Designing a Minibinder Against a BLUF Domain Protein

The most distinctive feature of this site is a tyrosine on a β-strand, its aromatic ring offered to a binder beside a helix that carries both charged and greasy side chains. The target is a BLUF domain-containing protein from Gammaproteobacteria; BLUF domains sense blue light through a bound flavin. The binder is a minibinder of 63 residues. Structures and outcomes alike were computed, not measured, and real binding may differ.

Target sequence: MAAGIEGPSDDMTAFEDYAPDALVRAAFCSEANFSSWADPRGVELEISRIMYPAPRLQADALAGGIFHYGNRYFLQCVEGPREAVEAIYRRNLDDVRHRNTELLVVEPIQQRMFPENTMNYVSMRRQLLELLDRHGIGEFDPYRITSGMLEEFLQMYAETHR
Starting design: MSLEEEVKELVEENSKIHKEKGGSPKNVREIAEDKIEEKAGDDDEAIERLKKIFKEYVKKLFQ

Co-folded model of the target and the binder:
């Protein structure tokens, strides 16, 4: 075996850069796991169950952000103390209703854009698709979203919901 | 079943979930609006009419 340079670092170390009480924003995406979805009345009910999973965490009272579902994918952006945001991310890793959860960014923030400690569903489907199209992405594919695109989207959302 | 009937059933059932979980009427409405836009396509008049109907209906369900 050749002596190699170290392997890639995992996503979990991204949170370790910040103190437990540091204010952060994390964005992550995932894919619907339809084989685990049992409700025949519609996908929107399972979407709501992913938004409000059981059991509730203490972190749910400390963090909040936005949540979107489209084209079988989820995009979430959560703000709060690093420890709370990480706990919410880890709960999503364990939820079998979606899979392939990928952390897109963890960054420090000075002020929350979403000051309420709750998740807000985003219904800006057309505007999101238009933004992605301007960046050469022809469908909602959050695995291709860069931090710059995310910032553009968050600003659009904030302006629409003043 | 018509789109209006589909959305009505969705809003009724999703309101139950959100009430149990501490969710908001705003989120129930926003999820319904996404479905309306997806299903109604380019029919902007139908989209706006249905959004108005269900904005009021969701308020009623959370009273």
């Amino acid at each position: 075996m050749a002596a190699g340079i170290e392997g890639p670092s995992d996503d979990m170390t991204a949170f370790e850069d910040y103190a437990p009480d540091a204010l952060v924003r994390a964005a992550f995406c995932s894919e619907a796991n339809f084989s685990s979805w049992a409700d025949p009345r519609g996908v929107e009910l399972e979407i709501s169950r992913i938004m409000y999973p059981a059991p509730r965490l203490q972190a749910d009272a400390l963090a909040g952000g936005i949540f979107h579902y489209g084209n079988r994918y989820f995009l979430q952006c959560v703000e709060g103390p690093r420890e709370a945001v990480e706990a919410i991310y880890r709960r999503n890793l364990d939820d079998v209703r979606h899979r392939n959860t990928e952390l897109l960014v963890v960054e420090p923030i000075q002020q929350r854009m979403f000051p309420e400690n709750t998740m807000n569903y985003v219904s800006m489907r057309r505007q999101l698709l238009e933004l992605l199209d301007r960046h050469g992405i022809g469908e909602f594919d959050p695995y291709r979203i860069t931090s710059g695109m995310l910032e553009e989207f968050l600003q659009m959302y904030a302006e629409t919901h003043r | 079943m018509s789109l209006e009937e589909e959305v009505k059933e969705l809003v009724e059932e999703n309101s139950k979930i959100h009430k149990e979980k501490g969710g908001s009427p705003k989120n129930v409405r926003e999820i319904a609006e996404d479905k309306i836009e997806e299903k109604a396509g380019d029919d902007d008049e139908a989209i706006e009419r249905l959004k108005k109907i269900f904005k009021e209906y969701v308020k009623k369900l959370f009273q």

The tyrosine is the target's Tyr121. In the starting design, the binder's second helix lay against it through Asn27, Glu30, Ile31 and Asp34, while Lys35 formed a salt bridge with the target's Glu44. The first helix ran along the target's Leu45, Ser48 and Tyr52. Each trial below is compared with the reference, meaning the best design so far.

Trial 1. The mutation was Asp44Glu, in the binder's third helix, where the aspartate had no steady contact with the target. The variant was predicted to bind about equally well, so the starting design remained the reference. The new glutamate formed a salt bridge with the target's Arg126, and binder Glu38 no longer sat close to the like-charged Glu44 of the target. The contacts do not explain why these apparent gains counted for so little.

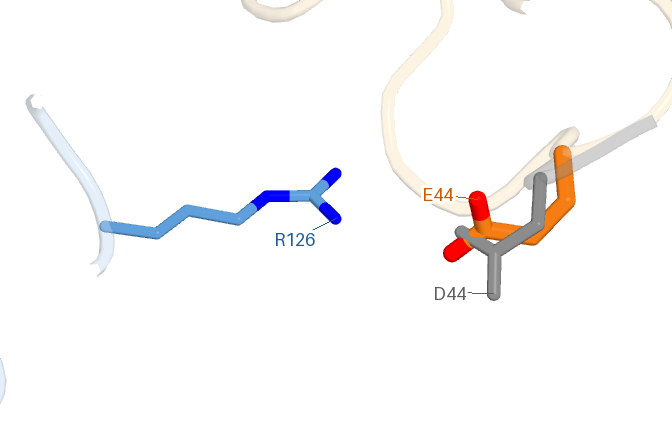
Asp44Glu beside the target's Arg126, with the old side chain in gray, the new one in orange and the target residue in blue. Here and below, any dashes link polar atoms that lie close in one sampled model; the text goes by what most predictions agree on, which may be fewer bonds.

Trial 2. Lys16Glu + Ile17Phe changed neighbors in the first helix. Lys16 had no steady contact, and Ile17 packed only on the target's Leu45. The pair was predicted to bind better and became the reference. Phe17 covered Leu45, Ser48, Arg49 and Tyr52 of the target, whereas Glu16 still touched nothing steadily. The larger aromatic side chain probably helped by burying more surface, though the two mutations were not separated.

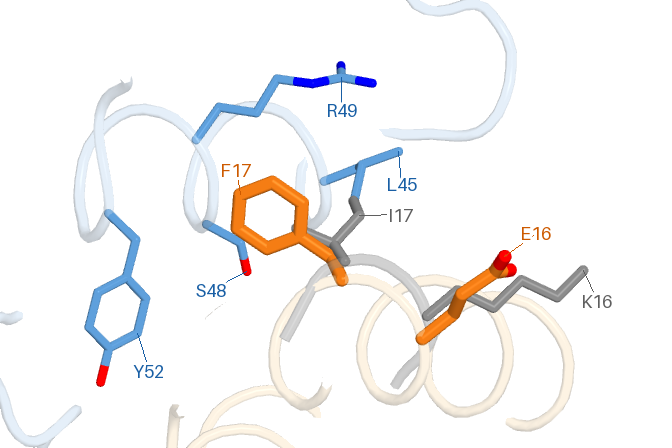
Ile17Phe and Lys16Glu, with the target's Leu45, Ser48, Arg49 and Tyr52.

Trial 3. Gly23Trp + Asn27Gln came next. Gly23, in the loop between the first two helices, made only slight contact with the target's Tyr52. Asn27 packed on the target's Met51 and Tyr121 and hydrogen-bonded to Tyr52 and to the backbone of Tyr121. This variant was predicted to bind much worse, and the reference stood. Neither new side chain could be placed with confidence. Both are larger than what they replaced, so crowding is a possible cause, but the blame cannot be divided.

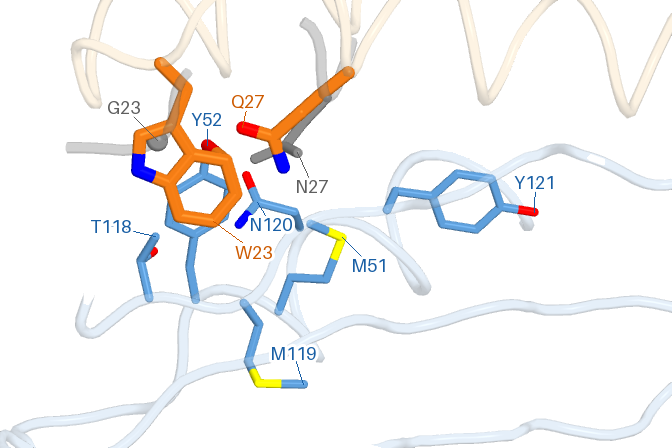
Asn27Gln and Gly23Trp, with the target's Met51, Tyr52, Met119, Asn120 and Tyr121 among the residues drawn.

Trial 4. In Phe17Ile + Lys26Asn, the first mutation replaced the phenylalanine that packed on the target's Leu45, Ser48, Arg49 and Tyr52. The second replaced a lysine lightly touching the target's Tyr121, Tyr157 and His161. Predicted binding was worse, and the reference was kept. Ile17 reached only Leu45, and Asn26 had no steady contact. The loss of aromatic surface at position 17 is a likely contributor, although Lys26Asn may have added to it.

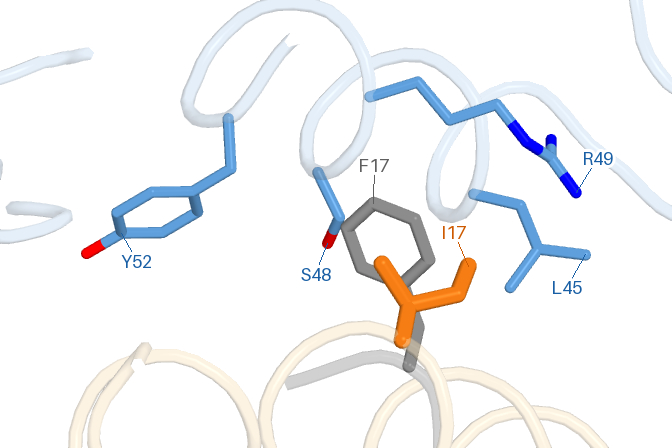
Phe17Ile, with the target's Leu45, Ser48, Arg49 and Tyr52.

Trial 5. Leu10Met was made alone, near the start of the first helix, where the leucine packed on the target's Glu44. The variant was predicted to bind better and became the new reference. Met10 packed on the same glutamate, while binder Asn14 lost its own packing there. The effect belongs to this mutation, but the contacts do not account for it.

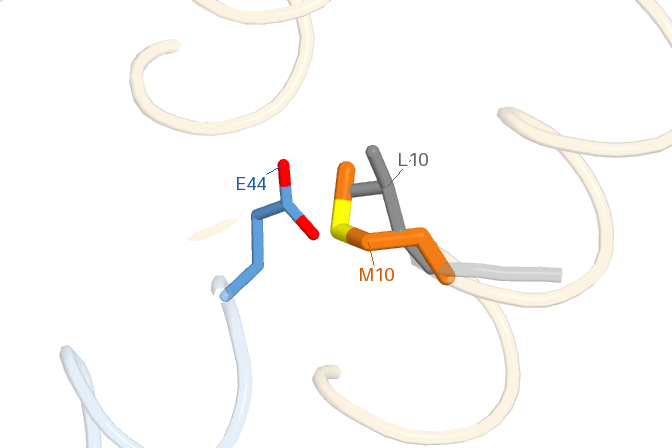
Leu10Met, with the target's Glu44.

Trial 6. Glu13Asp + Phe17Ile altered two first-helix residues: Glu13, packed on the target's Leu45, and Phe17, spread over Leu45, Ser48, Arg49 and Tyr52. Together they were predicted to bind worse, leaving the reference in place. Asp13 still packed on Leu45, but Ile17 kept only that one contact of the original four. The smaller side chain at 17 is the more visible loss.

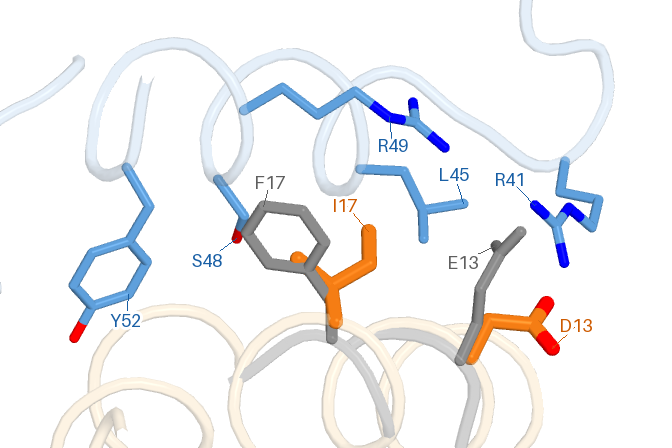
Phe17Ile and Glu13Asp, with the target's Arg41, Leu45, Ser48, Arg49 and Tyr52.

Trial 7. Asn14Tyr + Glu33Tyr put a tyrosine on each of the first two helices. Asn14 had packed on the target's Leu45 and hydrogen-bonded to Ser48; Glu33 had only brushed Ser123. The result was predicted to bind much worse, so the reference did not change. Tyr14 packed on the target's Glu44 and Leu45 and hydrogen-bonded to their backbone, but the bond to Ser48 was gone. Phe17 and Lys21 of the binder also lost their packing on the target's Tyr52, perhaps because the added bulk disturbed the fit.

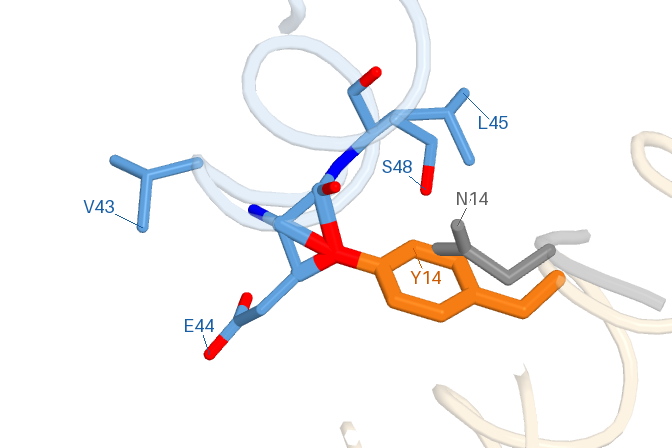
Asn14Tyr, with the target's Val43, Glu44, Leu45 and Ser48.

Trial 8. Phe17Ile + Lys21Glu replaced the phenylalanine over the target's Leu45, Ser48, Arg49 and Tyr52, along with a lysine packed on Tyr52. The variant was predicted to bind worse and was set aside. Ile17 held on to Leu45 and Arg49. Glu21 still packed on Tyr52 and gained a salt bridge with the target's Arg56, a match of opposite charges that evidently did not make up for whatever was lost.

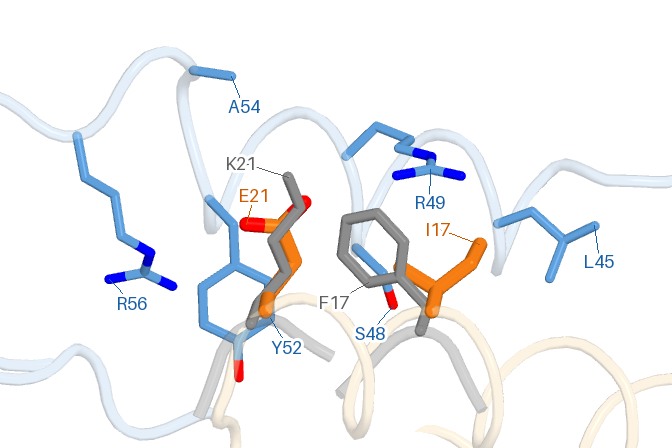
Phe17Ile and Lys21Glu, with the target's Leu45, Ser48, Arg49, Tyr52, Ala54 and Arg56.

Trial 9. Phe17Ile + His18Asn touched adjacent positions: Phe17 with its four target contacts, and His18, which packed on the target's Ser48 and Tyr52 and hydrogen-bonded to Ser48. Again the prediction was worse binding, and the reference held. Ile17 packed only on Leu45; Asn18 kept the hydrogen bond but not the packing. Elsewhere, binder Glu13 gained a salt bridge with the target's Arg41. Two aromatic side chains had given way to smaller, non-aromatic ones, which may explain the decline.

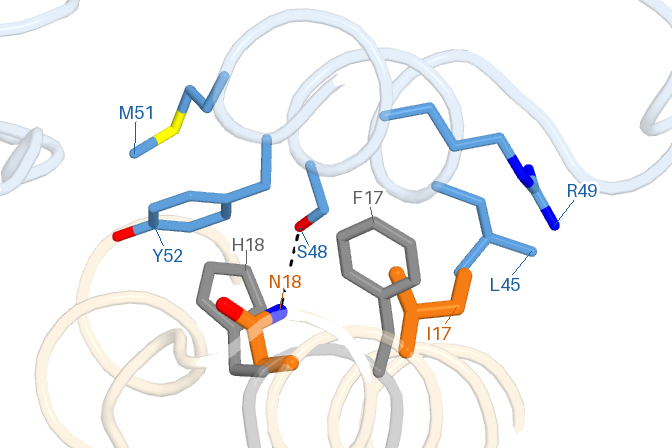
Phe17Ile and His18Asn, with the target's Leu45, Ser48, Arg49, Met51 and Tyr52.

Trial 10. The mutations were Lys21Glu + Glu30Asp. Lys21 packed on the target's Tyr52; Glu30 packed on Tyr121 and Ser123 and hydrogen-bonded to the side chain and backbone of Ser123. Predicted binding was about the same, and the reference stayed. Glu21 paired with the target's Arg56 through a salt bridge, joined by a hydrogen bond from the binder's backbone, while the shorter Asp30 kept its packing but lost both hydrogen bonds. Gain and loss may have cancelled.

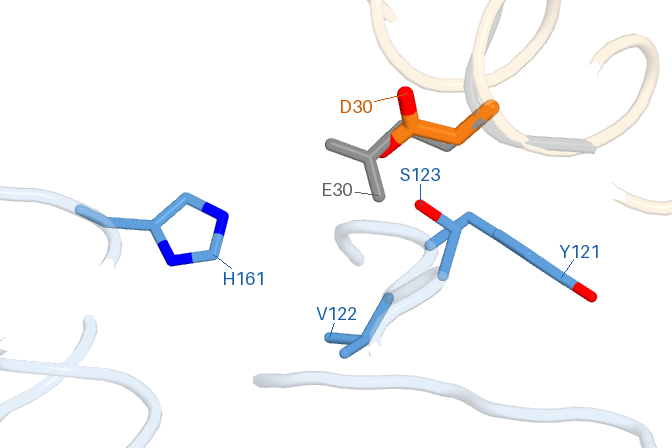
Glu30Asp, with the target's Tyr121, Val122, Ser123 and His161.

Trial 11. Phe17Tyr + Ile31Thr introduced a hydroxyl at each of two positions. Phe17 lay on the target's Leu45, Ser48, Arg49 and Tyr52, and Ile31 on Glu44 and Tyr121. The pair was predicted to bind much worse, and the reference was retained. Tyr17 no longer packed on Tyr52 but hydrogen-bonded to its backbone; Thr31 kept both of its contacts. Added polarity where greasy side chains had been is a plausible cause, at either site or both.

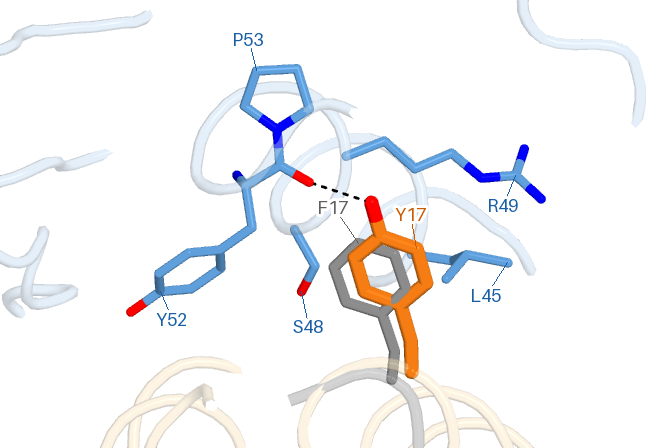
Phe17Tyr, with the target's Leu45, Ser48, Arg49, Tyr52 and Pro53.

Trial 12. Phe17Gly + Lys26Phe removed one aromatic side chain and added another. Phe17 had its usual four target contacts, while Lys26 made slight ones with Tyr121, Tyr157 and His161. Predicted binding was much worse, so the reference survived. Neither new residue settled into a reliable position. Glycine has no side chain with which to cover the target, a probable part of the loss.

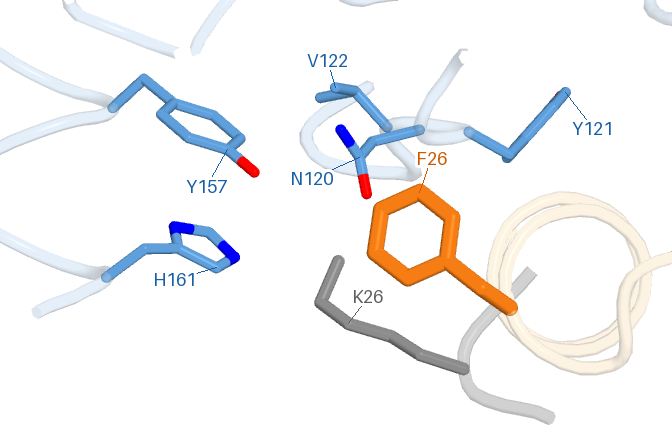
Lys26Phe, laid onto the earlier design's pose, with the target's Asn120, Tyr121, Val122, Tyr157 and His161.

Trial 13. Phe17Leu + Asn27Asp affected the same phenylalanine and the asparagine that packed on the target's Met51 and Tyr121, with hydrogen bonds to Tyr52 and to the backbone of Met119 and Tyr121. The variant was predicted to bind much worse; the reference remained. Leu17 lost only Tyr52, and Asp27 only the bond to Met119. Such small changes in contact hardly explain so large a drop, though a new negative charge at 27 may have been unwelcome.

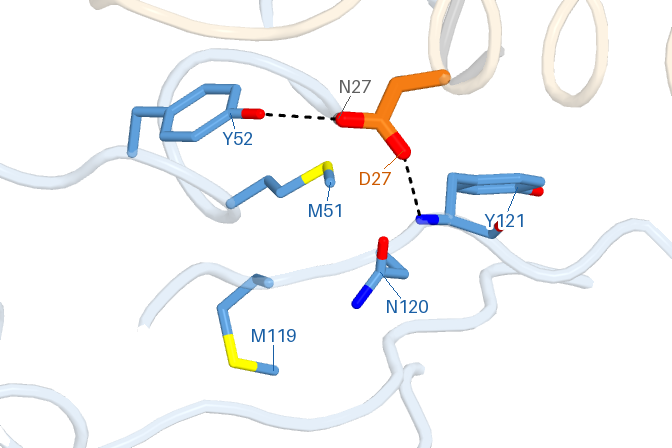
Asn27Asp, with the target's Met51, Tyr52, Met119, Asn120 and Tyr121.

Trial 14. Asn27Ser + Ile31Val shortened two second-helix side chains, the first with the contacts just described and the second packed on the target's Glu44 and Tyr121. It was predicted to bind worse, and the reference was unchanged. Ser27 kept only a hydrogen bond to the backbone of Tyr121, while Val31 touched the same residues as before. New contacts with the target's Ser123 and Arg126 did not compensate. The smaller side chain at 27 probably reached too little.

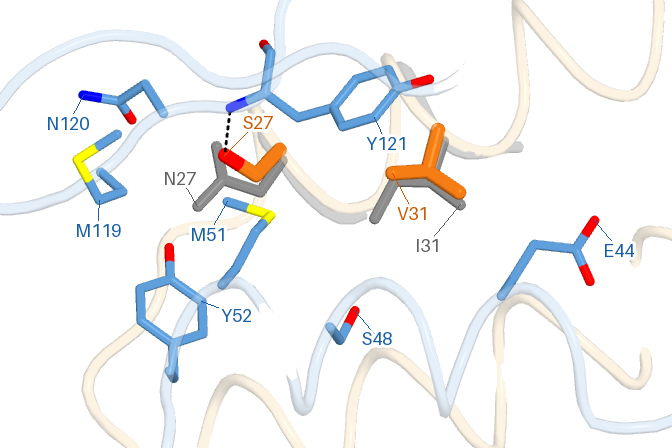
Asn27Ser and Ile31Val, with the target's Glu44, Met51, Tyr52, Met119, Asn120 and Tyr121 among the residues drawn.

Trial 15. Glu30Leu + Ile31Met changed neighbors facing the target's Tyr121. Glu30 also packed on Ser123 and hydrogen-bonded to its side chain and backbone; Ile31 also packed on Glu44. The pair was predicted to bind better and became the reference. Leu30 packed on Tyr121 alone, giving up Ser123, while Met31 kept its contacts and added the target's Ile47. Greasier contact with the tyrosine ring may have outweighed the lost hydrogen bonds, but the mutations were not tested apart.

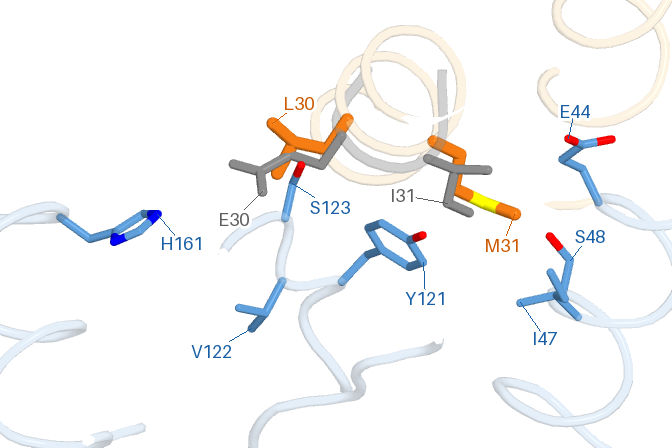
Ile31Met and Glu30Leu, with the target's Glu44, Ile47, Ser48, Tyr121, Val122, Ser123 and His161.

Trial 16. Glu13Asp was made alone, at a residue that only grazed the target's Leu45. Predicted binding was about the same, and the reference stood. Asp13 made the same faint contact with its charge unchanged, which fits the flat result.

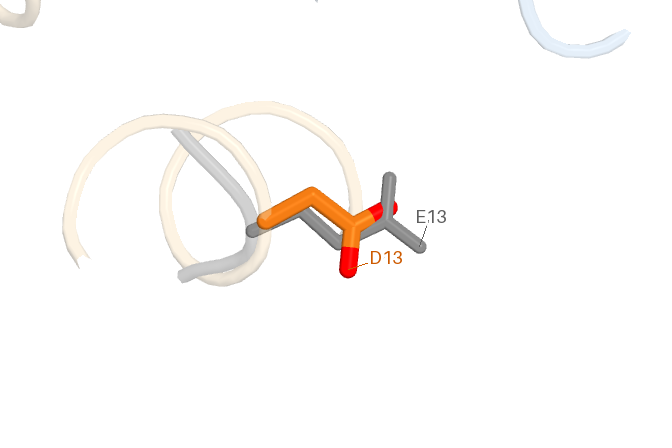
Glu13Asp, with no target residue close enough to be drawn.

The overall best was therefore the design from trial 15, carrying Leu10Met, Lys16Glu, Ile17Phe, Glu30Leu and Ile31Met. It was predicted to bind much better than the starting design.

Final design: MSLEEEVKEMVEENSEFHKEKGGSPKNVRLMAEDKIEEKAGDDDEAIERLKKIFKEYVKKLFQ

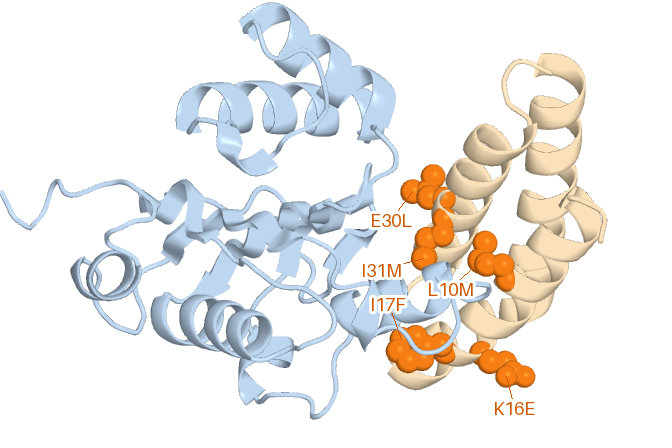
The whole final complex, with the target in pale blue, the binder in pale orange and the side chains that differ from the start as orange spheres.

What this target wants from a binder

The predictions favor a first helix with a large, purely hydrophobic aromatic at position 17, over the target's Leu45, Ser48, Arg49 and Tyr52. Isoleucine, leucine, tyrosine and glycine all did worse there, though always alongside another mutation. Since Glu13Asp alone was neutral in a later design, the loss in trial 6 points mainly to position 17. Methionine at 10, against the target's Glu44, is the one gain isolated to a single change.

On the second helix, the predictions favor asparagine at 27, a neutral side chain able to hydrogen-bond near Tyr52 and Tyr121. Glutamine, aspartate and serine all accompanied losses, again in pairs. Leucine at 30 and methionine at 31 suit Tyr121 as a pair; threonine or valine at 31 came with declines. Lys35, opposite the target's Glu44, and Asp34, hydrogen-bonded to Tyr121 and Ser123, were never varied but are sensible to keep.

What to avoid, on this evidence, is shrinking or adding polarity to the aromatic at 17, replacing Asn27, or placing tyrosine at 14 without testing it apart from position 33. New salt bridges with the target's Arg56 or Arg126 brought no clear predicted gain, so they are poor substitutes for well-packed contact at the center of the site.